The target is an ATP-cone domain-containing protein from Clostridium.

Target sequence: MNVIKKDGSIQNLNIEKIQTSIINASNDINFSLNSSDIKDISNEIITVLNKIRKDNTSTYELVGITIKSLIKLGFRDIAKSYFSHNLI

Starting nanobody, numbered sequentially along the chain: QVQLVESGGGLVQPGGSLRLSCAASGISIRDYILGWYRQAPGKQRELVARSYTDDYLTYADSVKGRFTISRDNDKSTVYLQMNSLKPEDTAVYYCNIRSTRGNGDPSSDSWGQGTQVTVSS

Backbone model:
Amino acid sequence: MNVIKKDGSIQNLNIEKIQTSIINASNDINFSLNSSDIKDISNEIITVLNKIRKDNTSTYELVGITIKSLIKLGFRDIAKSYFSHNLI
Amino acid sequence: QVQLVESGGGLVQPGGSLRLSCAASGISIRDYILGWYRQAPGKQRELVARSYTDDYLTYADSVKGRFTISRDNDKSTVYLQMNSLKPEDTAVYYCNIRSTRGNGDPSSDSWGQGTQVTVSS
């Protein structure tokens, strides 16, 4: 799956970059995510992407899917922190 | 202080079933991530099943379709229904709870004492 960046360039989806951003957001609120948490959050993000059946996505769409996935798994405080990191 | 007590382990033949219970005292489990882990002799503890919410459940590949995690929030109890048991399921099973809040409270990550499950002819 490809990601269309704000400058119009195209890159492959890098789930590890998203995982790093989630971990940073969780650390800012003193919540420790473990590897199983990260795996399950990542799988939910991929599941949502596959449901929309797009060959391409955007950075902005990925941020929204990530926030929704965090909320779905009950990580509401992390989702708020993630929003602050990625839209300020 | 949170206490977790597992029960329901025992000796069972291959293909049999067991239902593990974990009673949590001192908390409501509604806002917690609930998990079952197991540790076989000489191996590291591994995740078996996890309940993030009432509706978001995950399983290790080795137990999918055979094990079911569930919770009863009114009784503060988490369950593991184990069907079609195999010898490789032999282990000590541990219940775990974790807070979903970002308060950083170390007491929010709690473990039970474990209950032995043995699957043998």
């Amino acid at each position: 799956m490809n990601v269309i960046k704000k400058d119009g360039s195209i890159q492959n989806l890098n789930i590890e970059k998203i995982q790093t951003s989630i971990i940073n957001a969780s650390n800012d609120i003193n919540f420790s995510l473990n590897s199983s948490d990260i795996k399950d959050i990542s799988n939910e993000i991929i599941t949502v992407l596959n449901k929309i059946r797009k060959d391409n996505t955007s950075t902005y769409e990925l941020v929204g899917i990530t926030i929704k996935s965090l909320i779905k798994l009950g990580f509401r405080d992390i989702a708020k922190s993630y929003f602050s990191h990625n839209l300020i | 202080q949170v206490q977790l007590v597992e029960s329901g382990g025992g000796l069972v033949q291959p293909g049999g079933s067991l239902r593990l219970s974990c009673a949590a005292s001192g908390i409501s489990i509604r806002d917690y991530i609930l998990g079952w882990y197991r540790q076989a002799p000489g191996k590291q503890r591994e995740l078996v099943a996890r309940s993030y919410t009432d509706d978001y459940l995950t399983y290790a590949d080795s137990v999918k379709g055979r094990f079911t995690i569930s919770r009863d929030n009114d009784k503060s109890t988490v369950y593991l229904q184990m069907n079609s048991l195999k010898p490789e399921d032999t282990a000590v099973y541990y219940c775990n709870i974790r807070s979903t809040r970002g308060n950083g409270d170390p007491s929010s990550d709690s473990w039970g004492q474990g209950t032995q499950v043995t699957v043998s002819s």

All structures and binding effects described here were computed, not measured.

## Mutant 1

p.Tyr56Arg/p.Thr100Ser/p.Arg101Ile scored far below the starting nanobody, which remained the template. In CDR2, Tyr56 had hydrogen-bonded to target Glu44 and lain against Glu44, Lys72 and Leu73, whereas Thr100 and Arg101 in CDR3 only grazed the target. Losing the ring was a plausible cause, but the mutant had no reliable pose to check.

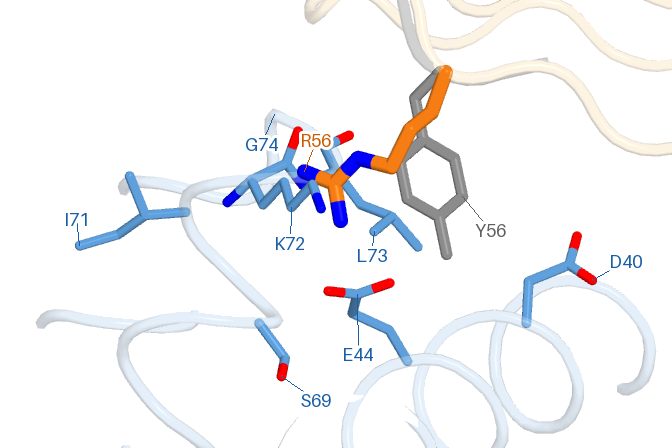
p.Tyr56Arg laid onto the template's pose near target Glu44, Lys72 and Leu73, with the old side chain gray, the new one orange and target residues blue. Here and below, any dashes link polar atoms that lie close in one sampled model; some don't hold up in repeat predictions, and the text doesn't count them.

## Mutant 2

p.Thr58Val was predicted to bind more tightly and became the template. Valine, similar in size to threonine but lacking the hydroxyl, still rested against target Asp40. The gains appeared elsewhere in CDR2: Arg50 added a hydrogen bond to target Ser36 and a salt bridge to Asp40, and Tyr52 a hydrogen bond to target Asp37. Valine may have helped those neighbors settle.

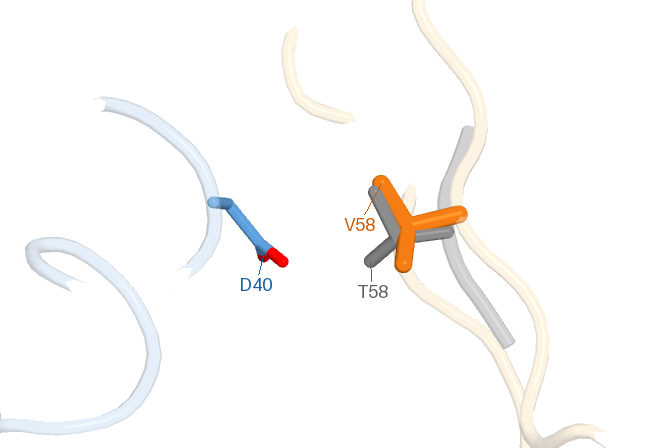
p.Thr58Val beside target Asp40.

## Mutant 3

p.Arg50Gln/p.Tyr56His/p.Gly102Arg scored below the template. Neutral Gln50 hardly reached target Asp37 and Asp40, which arginine had salt-bridged, and the smaller His56 kept only target Leu73. Arg102 traded a backbone hydrogen bond to target Asp77 for one to the Asn30 backbone, plus contact with Phe31. New contacts from binder Asp54 and Thr100 apparently did not compensate.

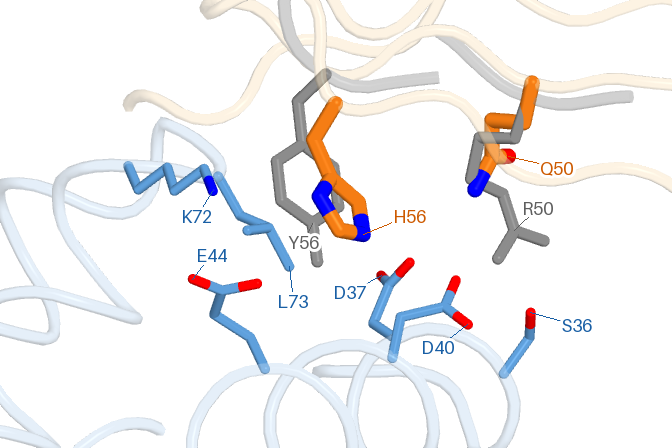
p.Arg50Gln and p.Tyr56His with target Ser36, Asp37, Asp40, Glu44, Lys72 and Leu73.

## Mutant 4

With p.Thr100Met/p.Gly102Ala/p.Gly104Ser, the nanobody scored above the template and replaced it. Met100 lay against target Gly74 and Phe75. Ala102 kept the backbone bond to target Asp77 and added packing against Ile29 and Asp77, while Ser104 made no stable contact. Binder Asn103 gained a hydrogen bond to target Asn30, although Arg50 lost its bridge to Asp37. Closer CDR3 packing probably helped, but no mutation could be credited alone.

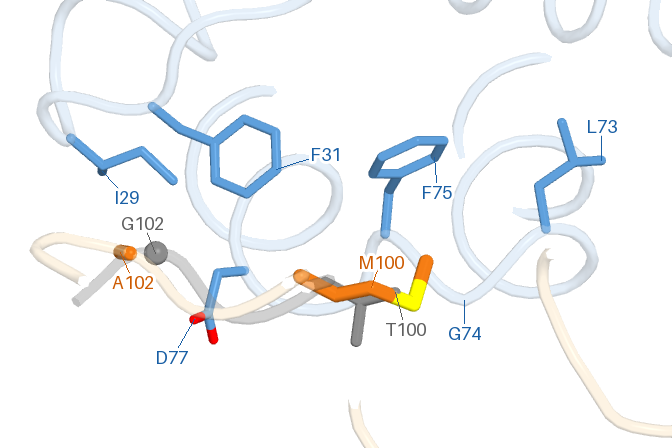
p.Thr100Met and p.Gly102Ala near target Ile29, Gly74, Phe75 and Asp77.

## Mutant 5

p.Tyr56His/p.Val58Leu/p.Arg98Lys was predicted to bind far more weakly, and no dependable pose emerged. It shrank the ring at 56, enlarged the side chain beside target Asp40, and changed the CDR3 arginine that bridged target Asp37. Lysine keeps the charge but has less reach and fewer hydrogen-bond donors. Any of these changes could have mattered.

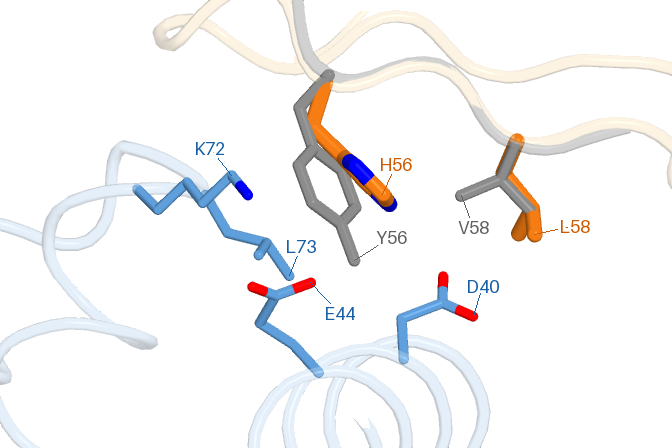
p.Tyr56His and p.Val58Leu laid onto the template's pose near target Asp40, Glu44, Lys72 and Leu73.

## Mutant 6

p.Tyr52Phe/p.Asn103Ser scored far below the template. Tyr52 had hydrogen-bonded to target Asp37 and Asp40 while packing against Asp40, Leu73 and Phe75. The mutant docked differently, with Phe52 against target Gly74 and Phe75, and Ser103 lacked asparagine's bond to target Asn30. The tyrosine hydroxyl may have been anchoring the pose, though its loss was not tested alone.

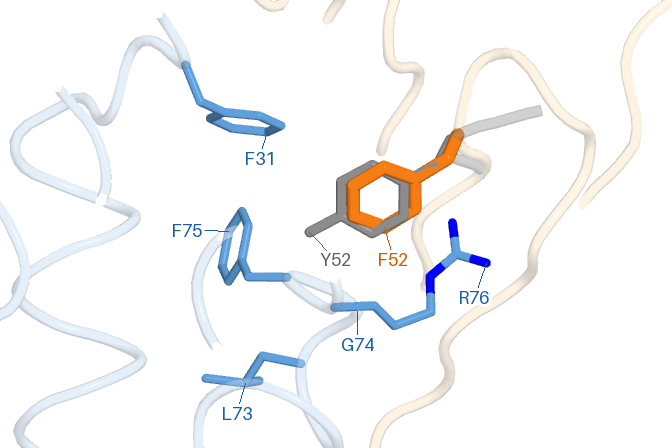
p.Tyr52Phe with the old binder laid onto the new pose, near target Leu73, Gly74 and Phe75.

## Mutant 7

p.Met100Asn/p.Asp109Glu was predicted to bind more tightly and was carried forward as the template. Asn100 exchanged methionine's packing for a hydrogen bond to the backbone of target Gly74, a natural partner for an amide. Binder Arg101 now formed a salt bridge with target Asp77, and Arg50 recovered Asp37. Position 109 had no stable contact before or after, so Asn100 seemed the likelier contributor.

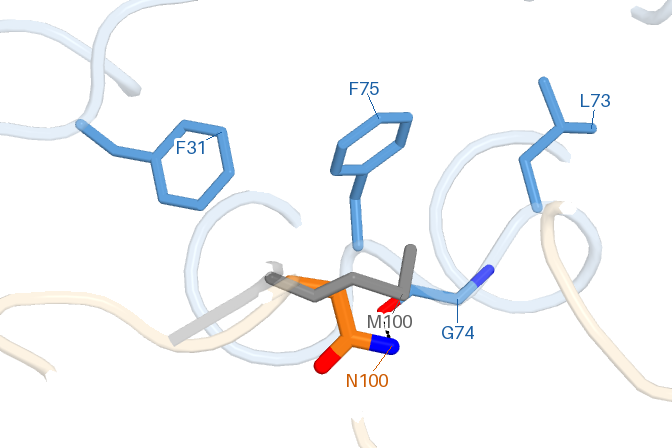
p.Met100Asn near target Phe31, Leu73, Gly74 and Phe75.

## Mutant 8

The double reversion p.Val58Thr/p.Ala102Gly scored below the template. Thr58 still touched target Asp40, but Arg50 lost its bridge to that residue, mirroring mutant 2. Gly102 retained the backbone bond to target Asp77 but, without a methyl group, gave up the packing against Ile29 and Asp77. Both losses may have counted.

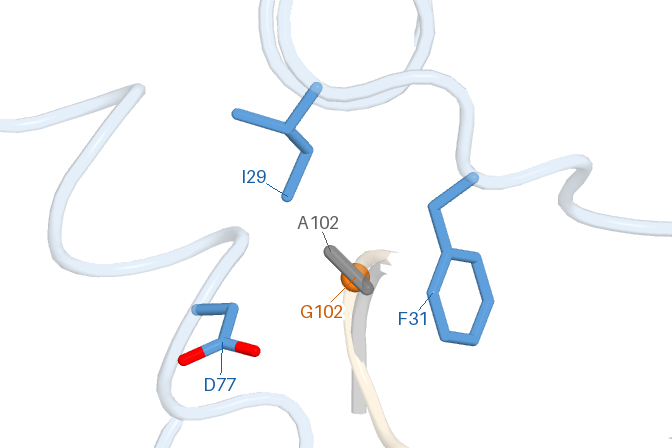
p.Ala102Gly near target Ile29, Phe31 and Asp77.

## Mutant 9

Predicted binding was weaker for p.Ile33Leu/p.Tyr56Phe/p.Ser99Pro. In CDR1, Leu33 met target Phe75 as isoleucine had, and Pro99, like serine, only brushed target Phe31. Phe56 preserved the ring's packing but had no hydroxyl for target Glu44. Binder Asn100 gained contact with target Phe75, while Arg50 lost its bridge to Asp37 and Ala102 left Ile29. The missing hydroxyl was thus only one possible cause.

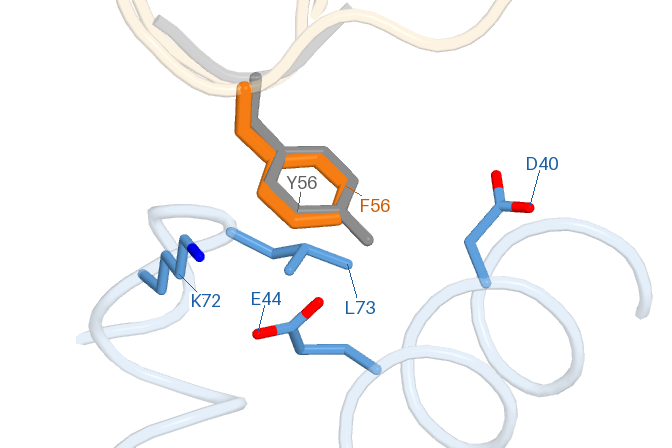
p.Tyr56Phe with target Asp40, Glu44, Lys72 and Leu73.

## Mutant 10

p.Tyr52His/p.Arg101Tyr/p.Asn103Ser scored far below the template and could not be placed with confidence. Histidine was probably too short to reproduce Tyr52's bonds to target Asp37 and Asp40, and Tyr101 lacked the charge to bridge target Asp77. Binder Asn103 made only glancing contact in this template, so it was a less likely explanation.

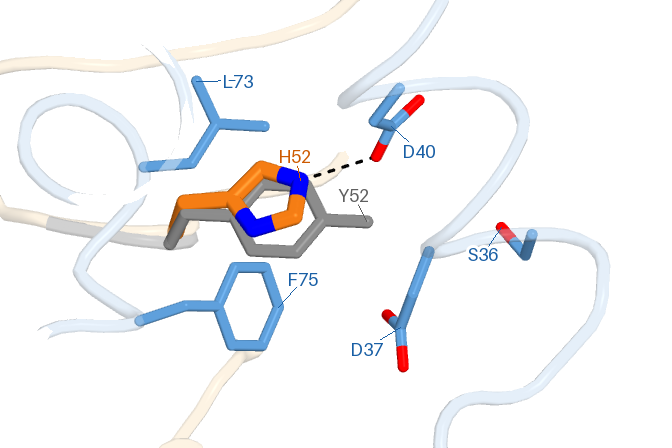
p.Tyr52His near target Asp37, Asp40, Leu73 and Phe75.

## Mutant 11

For p.Arg98Gly/p.Ser99Ala/p.Arg101His, the prediction was much weaker binding. Gly98 lost the salt bridge to target Asp37, and His101 left target Asp77 to lie against Gly74 and hydrogen-bond to its backbone. Ala99 stayed marginal beside target Phe31. The pose shifted and Ala102 lost its hold on target Ile29 and Asp77, suggesting that the arginines had helped keep CDR3 in place.

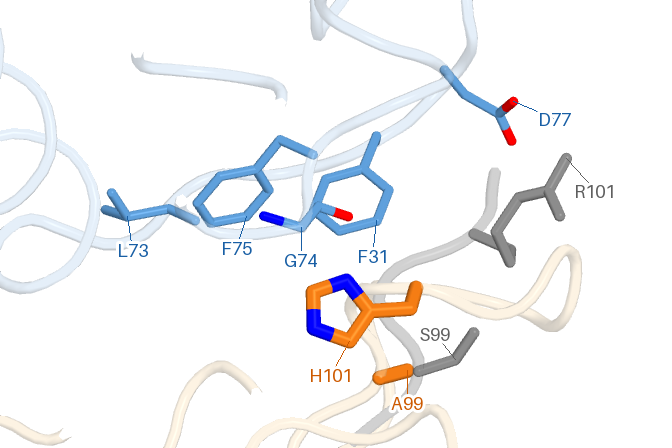
p.Ser99Ala and p.Arg101His near target Phe31, Gly74 and Asp77.

## Mutant 12

p.Thr53Ser/p.Tyr56Trp/p.Asn100Asp scored far below the template, without a trustworthy pose. Thr53 in CDR2 had only skimmed target Lys72, Leu73 and Gly74. Tryptophan may have been too bulky for Tyr56's site. Asp100 brought negative charge toward an acidic surface and, unlike asparagine, could not donate a side-chain hydrogen bond to the backbone of target Gly74.

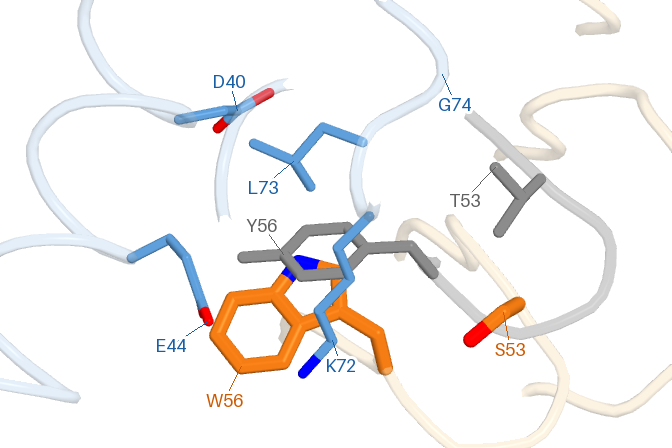
p.Thr53Ser and p.Tyr56Trp near target Glu44, Lys72, Leu73 and Gly74.

## Mutant 13

p.Tyr52Phe/p.Thr53Asn/p.Val58Glu was also predicted to bind far more weakly. No convincing pose was found, so the reasons were inferred from the template. Phe52 again lacked the hydroxyl for target Asp37 and Asp40, and Glu58 would have put a carboxylate beside Asp40, inviting repulsion. The effect of Asn53, at the edge of the interface, was unclear.

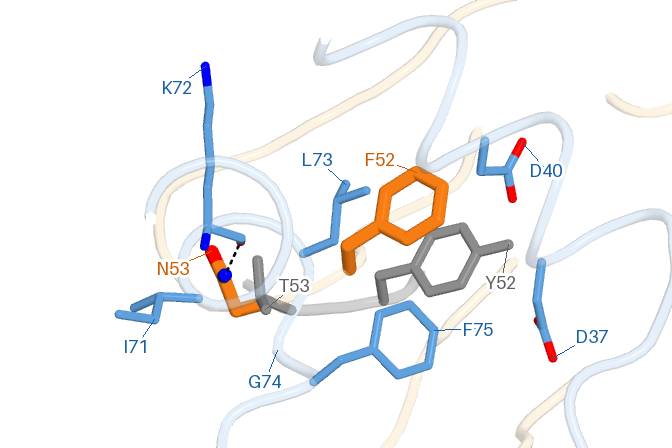
p.Tyr52Phe and p.Thr53Asn near target Asp37, Asp40, Lys72, Leu73 and Phe75.

## Mutant 14

p.Ile33Arg/p.Asn103Ile scored below the template. Arg33 kept the contact with target Phe75, added Phe31 and formed a salt bridge with Asp37, but binder Arg50 lost its own bridge to Asp37. Ile103 made no lasting contact. With Arg98 also serving that aspartate, another arginine may simply have competed for it.

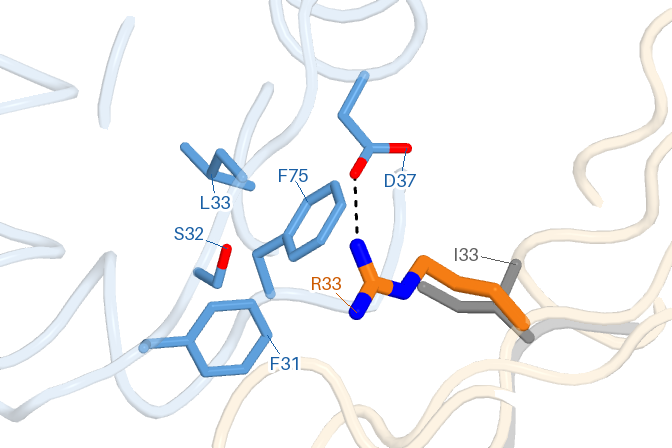
p.Ile33Arg near target Phe31, Asp37 and Phe75.

## Mutant 15

p.Asn100Thr, restoring the original residue, was predicted to bind more weakly. The shorter threonine only grazed target Phe31, Gly74 and Asp77 and missed the bond to the Gly74 backbone. Binder Arg50 also lost its bridge to target Asp37. As a lone change, this showed that the prediction favored asparagine over threonine here, probably for its amide's reach.

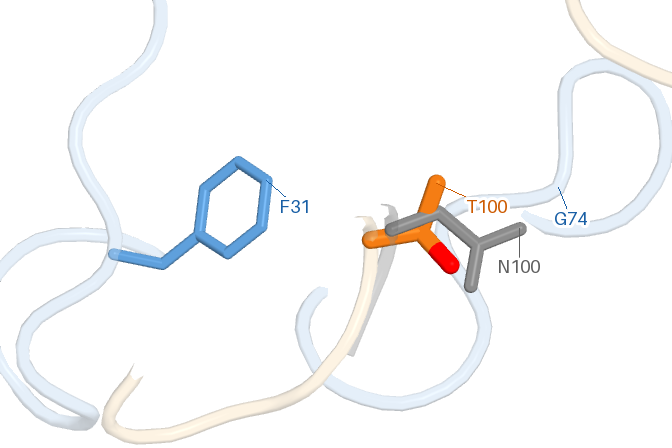
p.Asn100Thr beside target Phe31 and Gly74.

## Mutant 16

p.Arg50Met/p.Tyr52Leu/p.Arg101Trp scored far below the template and yielded no credible pose. Hydrophobic side chains replaced residues that had bonded to target Ser36, Asp37, Asp40 and Asp77. Leaving those aspartates without their partners was the likely problem, although the individual effects could not be separated.

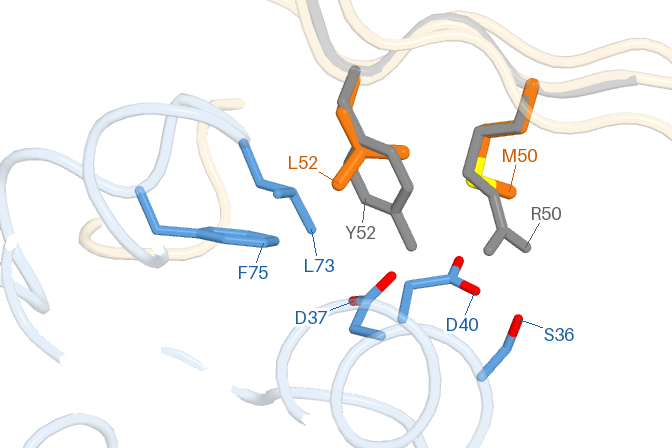
p.Arg50Met and p.Tyr52Leu laid onto the template's pose near target Ser36, Asp37, Asp40, Leu73 and Phe75.

## The best design and what the target favored

Mutant 7 was the best overall, carrying p.Thr58Val/p.Thr100Asn/p.Gly102Ala/p.Gly104Ser/p.Asp109Glu relative to the start. It scored far above the starting nanobody and had a confidently predicted interface.

Final sequence: QVQLVESGGGLVQPGGSLRLSCAASGISIRDYILGWYRQAPGKQRELVARSYTDDYLVYADSVKGRFTISRDNDKSTVYLQMNSLKPEDTAVYYCNIRSNRANSDPSSESWGQGTQVTVSS

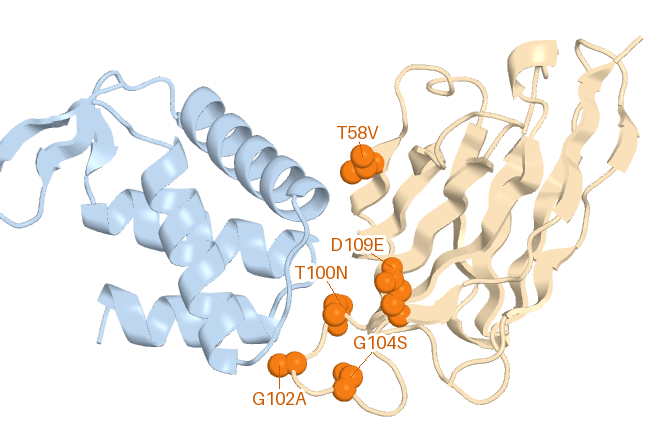
The whole final complex, with the target pale blue, the binder pale orange and side chains that differ from the start as orange spheres.

The predictions favored positive charges and hydrogen-bond donors facing the target's acidic residues. Binder Arg50 paired with target Asp37 and Asp40, Arg98 with Asp37, and Arg101 with Asp77. Tyrosine suited binder positions 52 and 56, where the hydroxyls reached target Asp37, Asp40 and Glu44 and the rings covered Lys72, Leu73 and Phe75. Every mutant that altered one of these five residues scored lower, although always with other mutations present.

Around that core, the predictions favored compact binder residues: Ile33 against target Phe75, Val58 beside Asp40, Asn100 bonding to the Gly74 backbone, and Ala102 against Ile29 and Asp77. Only Val58 and Asn100 were supported by single mutations, and Ser104 and Glu109 may have been passengers. The changes to avoid appeared to be removing the tyrosine hydroxyls, resizing their rings, replacing the bridging arginines, adding acids at 58 or 100, and crowding another arginine onto target Asp37.